The target was an ACT domain-containing protein from Acuticoccus sediminis.

Target sequence: MNIIRFLSQDPTDDVMKVLGCLRRMNFALHDLTVTPGGGGRFRVRLEYEPDGILSADTFVARVATFHGIESVAASVVGSEEATLVAAPACGMAATARGAARGG

Starting nanobody, numbered sequentially along the chain: EVQLVESGGGLVQAGGSLRLSCAASGFSISNTVMYWYRQAPGKEREWVAAIDFLGYANYADSVKGRFTISRDNSKNTVYLQMNSLKPEDTAVYYCNVLRKIGRGEYRYYWGQGTQVTVSS

A model of the two together, with the target as the first chain:
Amino acid sequence: MNIIRFLSQDPTDDVMKVLGCLRRMNFALHDLTVTPGGGGRFRVRLEYEPDGILSADTFVARVATFHGIESVAASVVGSEEATLVAAPACGMAATARGAARGG
Amino acid sequence: EVQLVESGGGLVQAGGSLRLSCAASGFSISNTVMYWYRQAPGKEREWVAAIDFLGYANYADSVKGRFTISRDNSKNTVYLQMNSLKPEDTAVYYCNVLRKIGRGEYRYYWGQGTQVTVSS
């Protein structure tokens, strides 16, 4: 079971785009949680099962190309979860952490 | 040391074209998501385009059809081809990367920017 997390200022639009991507890759949705994260942002957590043909890394990278999606992280259920760090204003590095484990 | 260096900016007349380059060093772009952002004076930095490691790209509505992001993994470089430039495209353009740097750890890195000025 795979997890993707991100921050969003417009979760209605962003979640719709992410679910569309999930459907096009034929990945199974298991859980979706949207919670307020402060500063006008929402924390989005999506739990999914990838198709054996397409990789979870491809899905994560594709989602990261969508406008408005910030601080992308990925993990596997049962791993220690990453702490997301929102990207600061221009010129600074941000750290997003996650623990990934197969199976 | 991880670095992103933008080049190719300059002064151009409206309707003209420029190609920006972002050369990466200290890491390979092969497994990264690459971005272009821009910031005009007095405005917030805005997202322009993004490309994943398979070449899938997305664009801001304001540049769609005029700008093209591309990557050349053999040169460790990402490009922004800007056509049909307008005065409102005037900004400092920044390259940005999202790297997976370890197990479950991701980092964003920014370049220093290159100035693009479009005169009427």
């Amino acid at each position: 079971m795979n997890i993707i997390r991100f921050l969003s200022q417009d979760p209605t639009d962003d979640v719709m785009k992410v679910l569309g991507c999930l459907r096009r890759m034929n990945f199974a949705l298991h859980d979706l949680t949207v919670t307020p994260g402060g500063g006008g942002r929402f924390r989005v957590r999506l739990e999914y099962e990838p198709d054996g043909i397409l990789s979870a890394d491809t899905f994560v990278a594709r989602v990261a190309t969508f406008h408005g999606i910030e601080s992308v992280a990925a993990s596997v259920v049962g791993s220690e979860e990453a702490t997301l760090v929102a990207a600061p204003a221009c010129g600074m590095a941000a750290t997003a952490r996650g623990a990934a484990r197969g199976g | 040391e991880v670095q992103l260096v933008e080049s190719g900016g300059g002064l151009v007349q409206a309707g003209g074209s420029l190609r920006l380059s972002c050369a990466a060093s200290g890491f390979s772009i092969s497994n990264t998501v690459m971005y272009w952002y821009r910031q005009a004076p007095g405005k917030e930095r805005e997202w322009v385009a993004a490309i994943d490691f398979l070449g899938y790209a997305n664009y801001a509505d304001s540049v769609k059809g005029r700008f093209t992001i591309s990557r050349d993994n053999s040169k460790n470089t990402v490009y922004l081809q800007m056509n049909s430039l307008k005065p409102e495209d005037t900004a400092v353009y920044y390259c940005n990367v999202l790297r997976k740097i370890g197990r479950g750890e991701y980092r964003y890195y920014w370049g220093q920017g290159t100035q693009v000025t479009v005169s009427s």

All structures and outcomes were computed rather than measured, with each edit's effect inferred from a prediction of the interface.

Modelling D52S/Y56F suggested much poorer binding than the starting nanobody, the first reference. In CDR2, D52 had formed a salt bridge with target R62, against which Y56 also packed. The candidate had no reliable pose. Serine cannot supply that negative charge, a plausible cost, although the two edits were not separated.

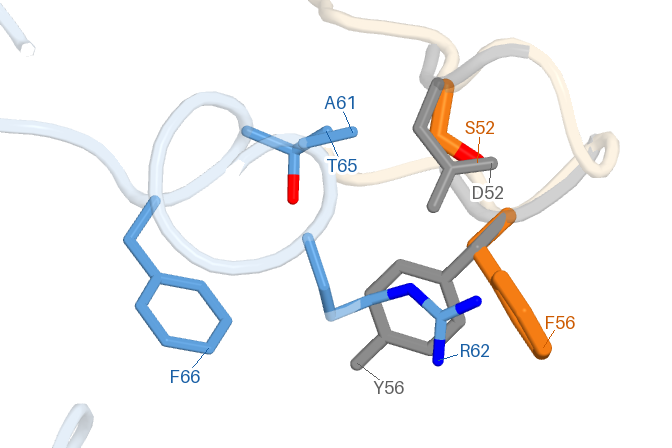
D52S/Y56F overlaid on the reference pose near target A61, R62 and T65, with old side chains gray, new ones orange and target residues blue. Only one of the repeated predictions is pictured each time, with dashes for its possible hydrogen bonds; the text follows the consensus of the predictions, so the two can differ.

The R103S/R107E candidate looked like a better binder in the prediction and became the reference. Neither CDR3 arginine had held a steady contact, and E107 only grazed target T95. The pose shifted, however, bringing framework R45 against target A89 and letting Y108 hydrogen-bond to the backbone of target V72. Shedding positive charge may have suited this arginine-bearing surface.

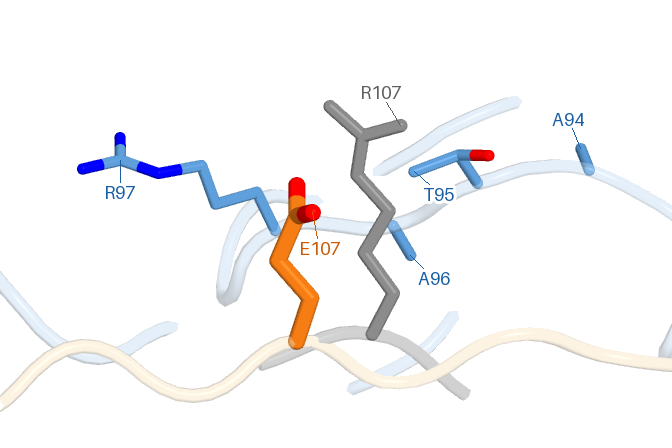
R107E beside target A94, T95, A96 and R97.

For Y56L/L98K/Y108W/Y109F, the predicted call was far worse, with no dependable pose. L98 had packed on target V72, and Y108 had hydrogen-bonded to the backbone of target S71 and V72. Lysine put a charge at a hydrophobic contact, while leucine removed the ring lying against target R62. Either could have contributed.

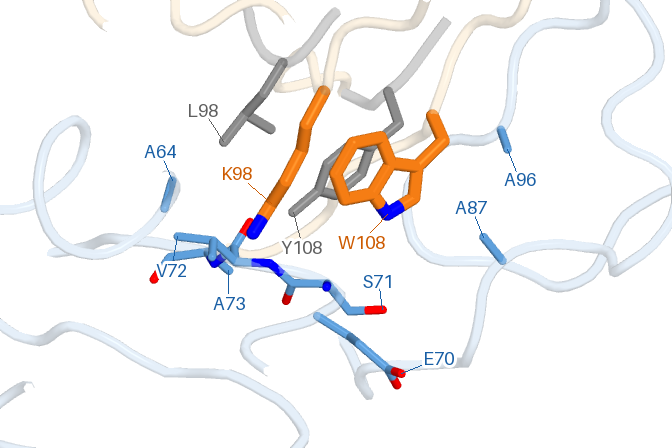
L98K/Y108W overlaid on the reference pose near target A64, S71 and V72.

V33M/F53Q/Y108A was expected to weaken binding sharply, and no clear pose emerged. V33 in CDR1 and F53 in CDR2 had covered a target helix, V33 at A61 and A64, and F53 at D57, T58 and A61. Such small alanines leave a flat surface, probably better matched by valine and an aromatic ring than by longer or more polar chains. Y108A also removed the side chain beside target S71.

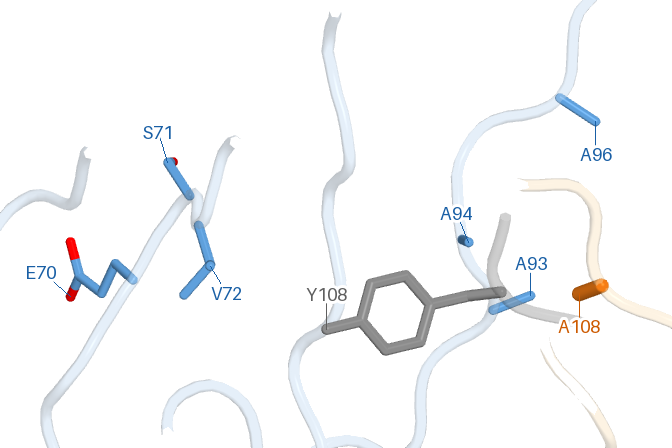
Y108A near target E70, S71 and V72.

The prediction for A50F/I101V/Y109F pointed to much poorer binding, with the placement uncertain. I101 had made no lasting contact and Y109 had only brushed target A94, but A50 had sat against target T65. Crowding by a phenyl ring in place of that methyl group was the likeliest explanation.

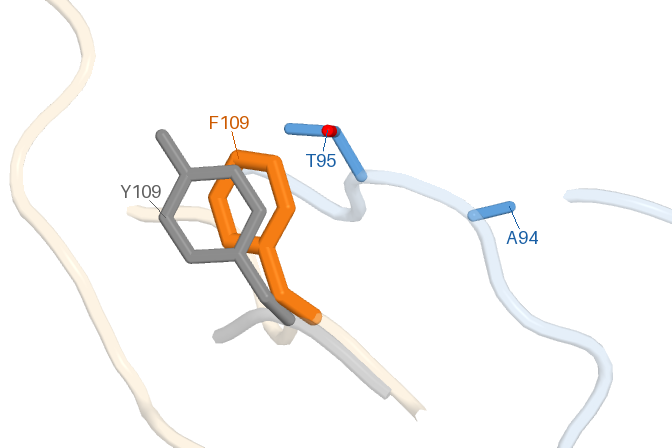
Y109F overlaid on the reference pose near target A94 and T95.

The Y35L/E105L/Y108K candidate was modelled as a far worse binder and lacked a credible pose. Y35 in CDR1 had hydrogen-bonded to the backbone of target A64, and E105 in CDR3 had paired with target R97. Leucine can make neither interaction, and Y108 was replaced too, so the loss had several possible sources.

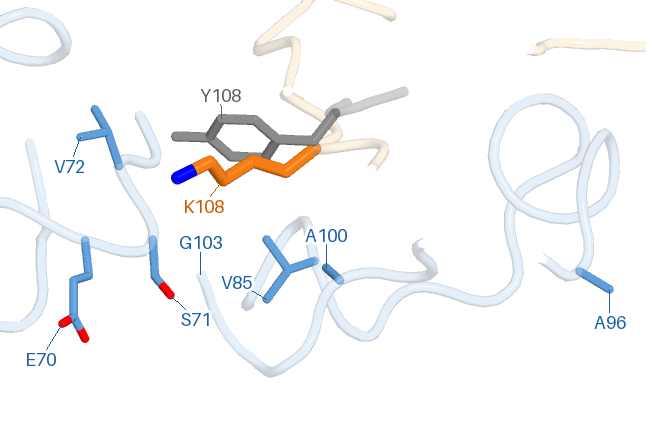
Y108K near target E70, S71 and V72.

On Y35D/D52S/K100N, the computed verdict was far worse, with no trustworthy pose. The edits removed the salt bridges from D52 to target R62 and from K100 to target D57, both on the helix. Aspartate was also probably too short to reach the target A64 backbone as Y35 had.

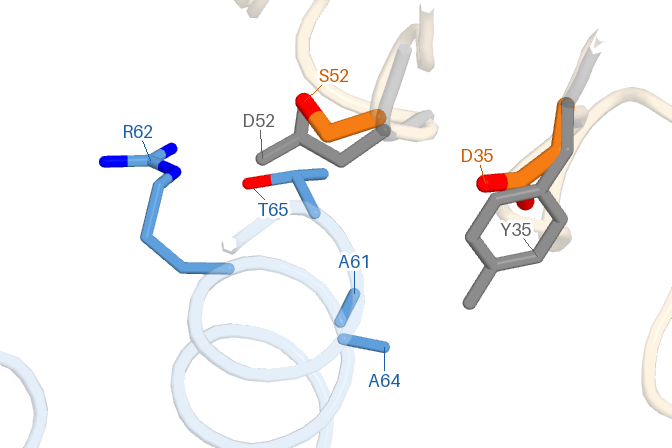
Y35D/D52S overlaid on the reference pose near target A61, R62 and A64.

N58I/Y106E/E107D/Y108L was predicted to weaken binding greatly, leaving the pose unresolved. N58 in CDR2 had hydrogen-bonded to both the side chain and backbone of target T65, which isoleucine's side chain cannot do. Y106 had covered target V60, A73 and A74 and hydrogen-bonded to target D57. Glutamate seemed ill suited to a hydrophobic patch bordered by an acid.

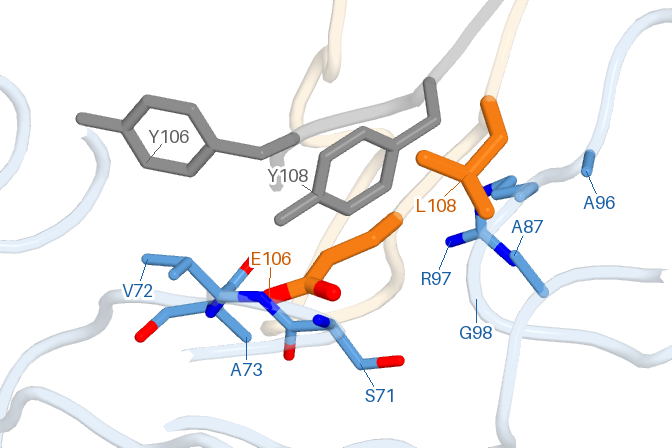
Y106E/Y108L overlaid on the reference pose near target S71, V72 and A73.

Modelling F53L/L54Q/Y56W indicated much poorer binding, although a pose was retained. Q54 gained a hydrogen bond to target R62, and W56 packed on target R62 and F66. But L53 merely grazed target A61, where phenylalanine had also covered target D57 and T58, and R45 lost target A89. The new contacts apparently did not make up for the lost packing.

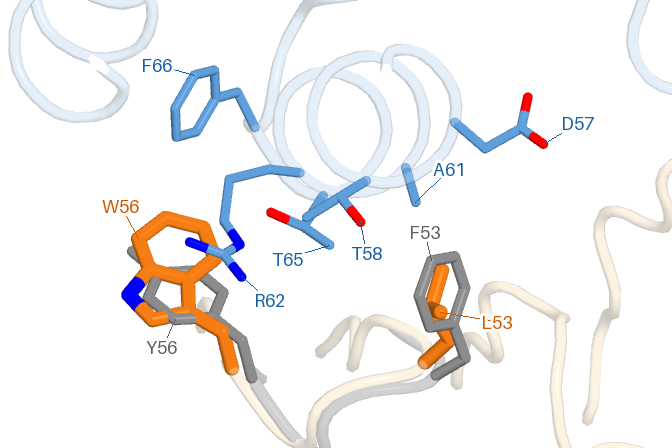
F53L/Y56W near target D57, T58, A61, R62 and F66.

In the prediction, I101V/Y108H looked like a far worse binder, with no convincing pose. Since I101 had no stable target contact, suspicion fell on losing Y108's hydrogen bonds to the target S71 and V72 backbone. An effect of valine on the shape of CDR3 could not be excluded.

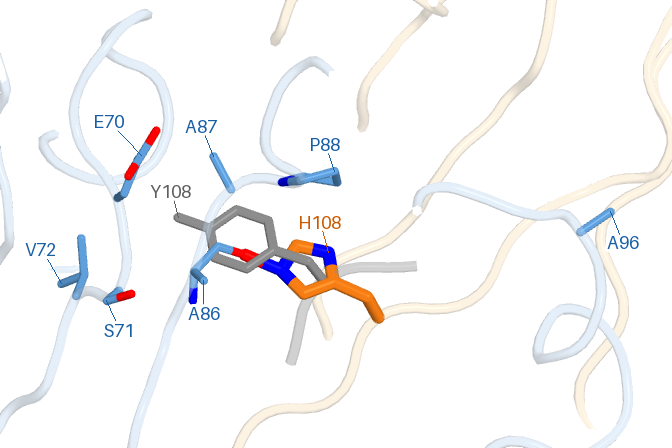
Y108H near target E70, S71 and V72.

V33K/F53Y/G104Y drew a predicted call of far worse and could not be placed reliably. Lysine brought a charge to the contact with target A61 and A64, and position 53 gained a hydroxyl against the same helix. G104 had skimmed target A74 and S75, where there may have been little room for a ring.

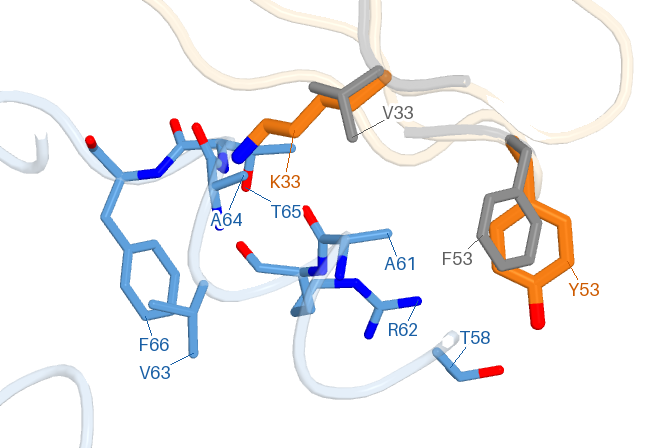
V33K/F53Y overlaid on the reference pose near target T58, A61 and A64.

Y56F/I101V/Y108H was expected to improve binding and became the reference. F56 still packed on target R62, V101 had no steady contact, and H108 moved to target G98. As the pose shifted, V33 and Y35 lost their packing on target A64, and R45 left target A89. Only Y56F distinguished this candidate from I101V/Y108H, so it made the difference in that background, though the contacts did not explain why. Y108's hydrogen bonds were evidently dispensable.

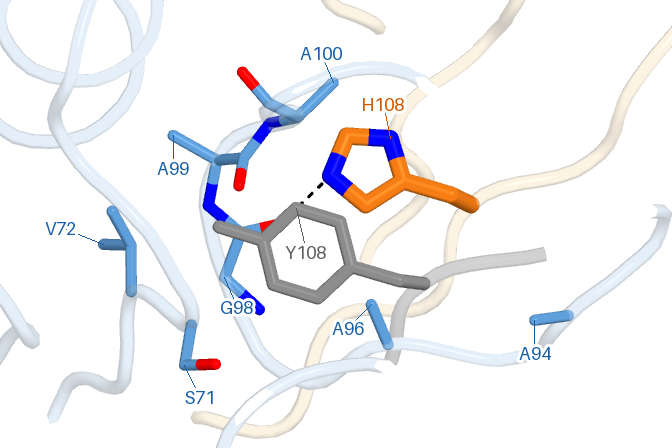
Y108H near target A96, G98 and A99.

The computation for D52S/A57T suggested much poorer binding and gave no firm pose. A57 had made no consistent target contact, whereas D52 had packed on target A61 and paired with target R62. As in the earlier D52S candidates, no acid was added in compensation, which may have left that arginine without a partner.

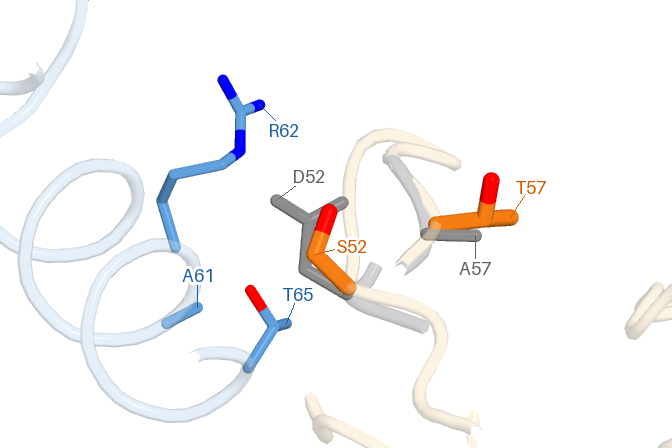
D52S/A57T overlaid on the reference pose near target A61, R62 and T65.

The M34A/D52S/L54D/F56Y candidate was modelled as a better binder and became the reference. D54 formed a salt bridge with target R62, which leucine had scarcely reached, while S52 packed on target A61 and R62. In the shifted pose, the restored Y56 hydrogen-bonded to target R24 and packed on target R62, T65 and F66, and V33 regained target A64. Position 34 had no steady contact before or after. Moving the acid to position 54 plausibly explained why D52S was now tolerated, although no edit was isolated.

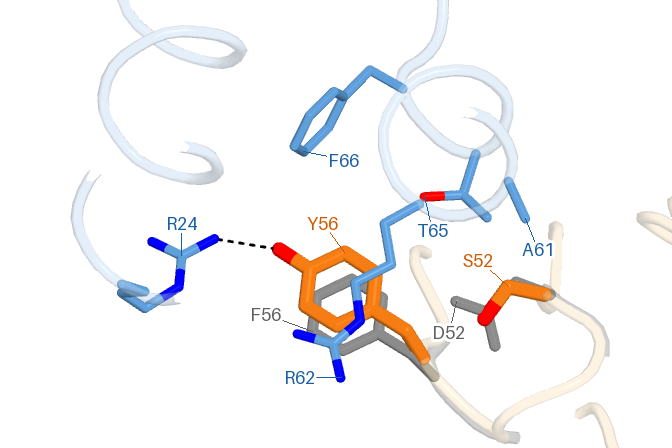
D52S/F56Y near target R24, A61, R62, T65 and F66.

For I51Y/N58R, the predicted call was worse. Y51 only brushed target T65, as isoleucine had. R58 kept a hydrogen bond to target T65 and packing on target F66, but placed a positive charge near target R24. The pose shifted, and Y56 lost target R24 and F66 while gaining a hydrogen bond to target R62. Repulsion between the arginines was a reasonable explanation.

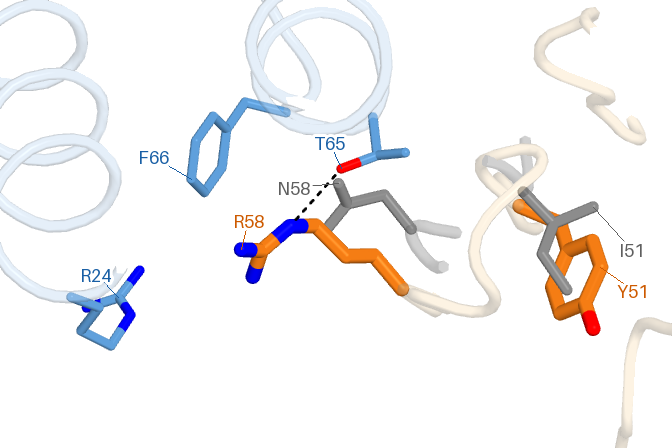
I51Y/N58R near target R24, T65 and F66.

S52R/Y56F/L98H/G104L was expected to weaken binding severely, and no dependable pose was found. Arginine put bulk and like charge beside target R62, and F56 lacked the hydroxyl to bond with target R24. G104 had made a backbone-to-backbone hydrogen bond with target A74, a close approach that leucine may have hindered. L98 had only skimmed target A64.

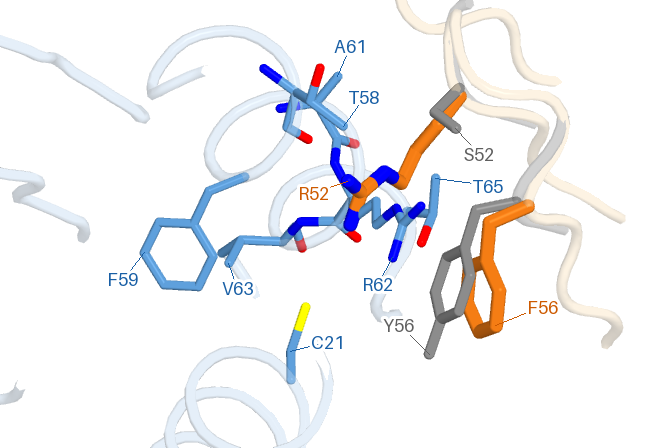
S52R/Y56F overlaid on the reference pose near target A61, R62 and T65.

Modelling Y35Q/D54Q/S103G/Y106D suggested much poorer binding, with the pose undetermined. D54Q removed the acid paired with target R62, Y35Q replaced the tyrosine bonded to the target A64 backbone, and Y106D swapped the ring on target V60 and A73 for a charge. Any of these seemed costlier than losing S103's faint contact with target A74.

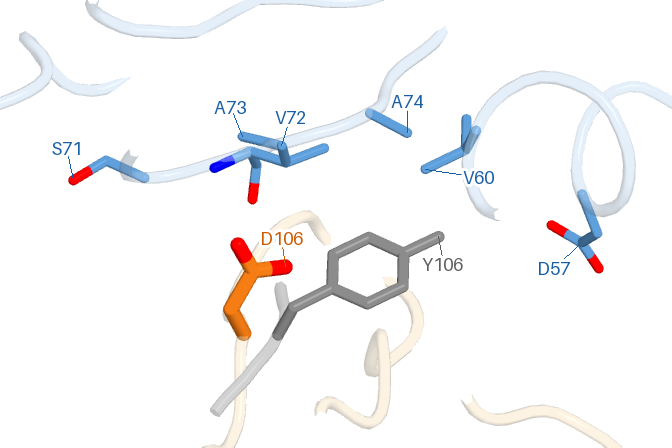
Y106D overlaid on the reference pose near target D57, V60 and A73.

The best design overall was the reference established by M34A/D52S/L54D/F56Y. It differed from the start by M34A/D52S/L54D/I101V/R103S/R107E/Y108H and was predicted to bind far better, with a confidently modelled interface.

Final sequence: EVQLVESGGGLVQAGGSLRLSCAASGFSISNTVAYWYRQAPGKEREWVAAISFDGYANYADSVKGRFTISRDNSKNTVYLQMNSLKPEDTAVYYCNVLRKVGSGEYEHYWGQGTQVTVSS

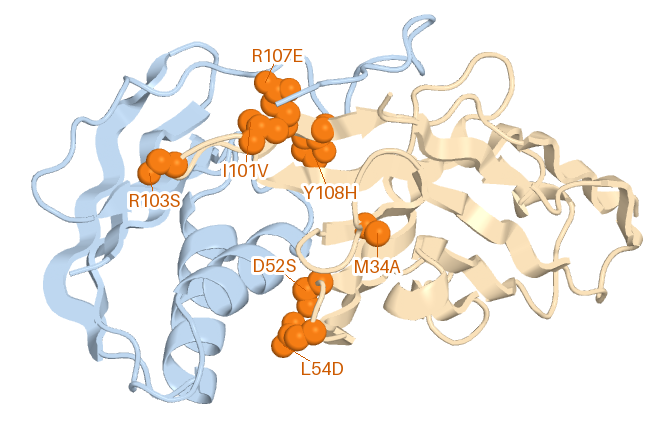
The final complex, with the target pale blue, the binder pale orange and side chains that differ from the start shown as orange spheres.

The predictions favored a binder that covered the target helix from D57 to T65 with compact side chains at 33, 50 and 52, phenylalanine at 53, and Y35 bonded to the target A64 backbone. Charges were complementary: K100 met target D57, and an acid at 52 or 54 met target R62 in every reference. The best design added Y56 reaching target R24, with neutral N58 bonded to target T65. In CDR3, G104 approached the target A74 backbone, Y106 covered target V60 and A73, and E107 and Y109 met target R101. Framework R45 and W47 packed on target M92 and H67.

The predictions disfavored leaving target R62 without an acid, placing arginine near target R24 or R62, enlarging the side chains at 33, 50 or 104, and replacing the rings at 35, 53 or 106. Because edits always came in groups, these preferences remained inferences, and those at 52, 56 and 108 appeared to depend on the surrounding sequence.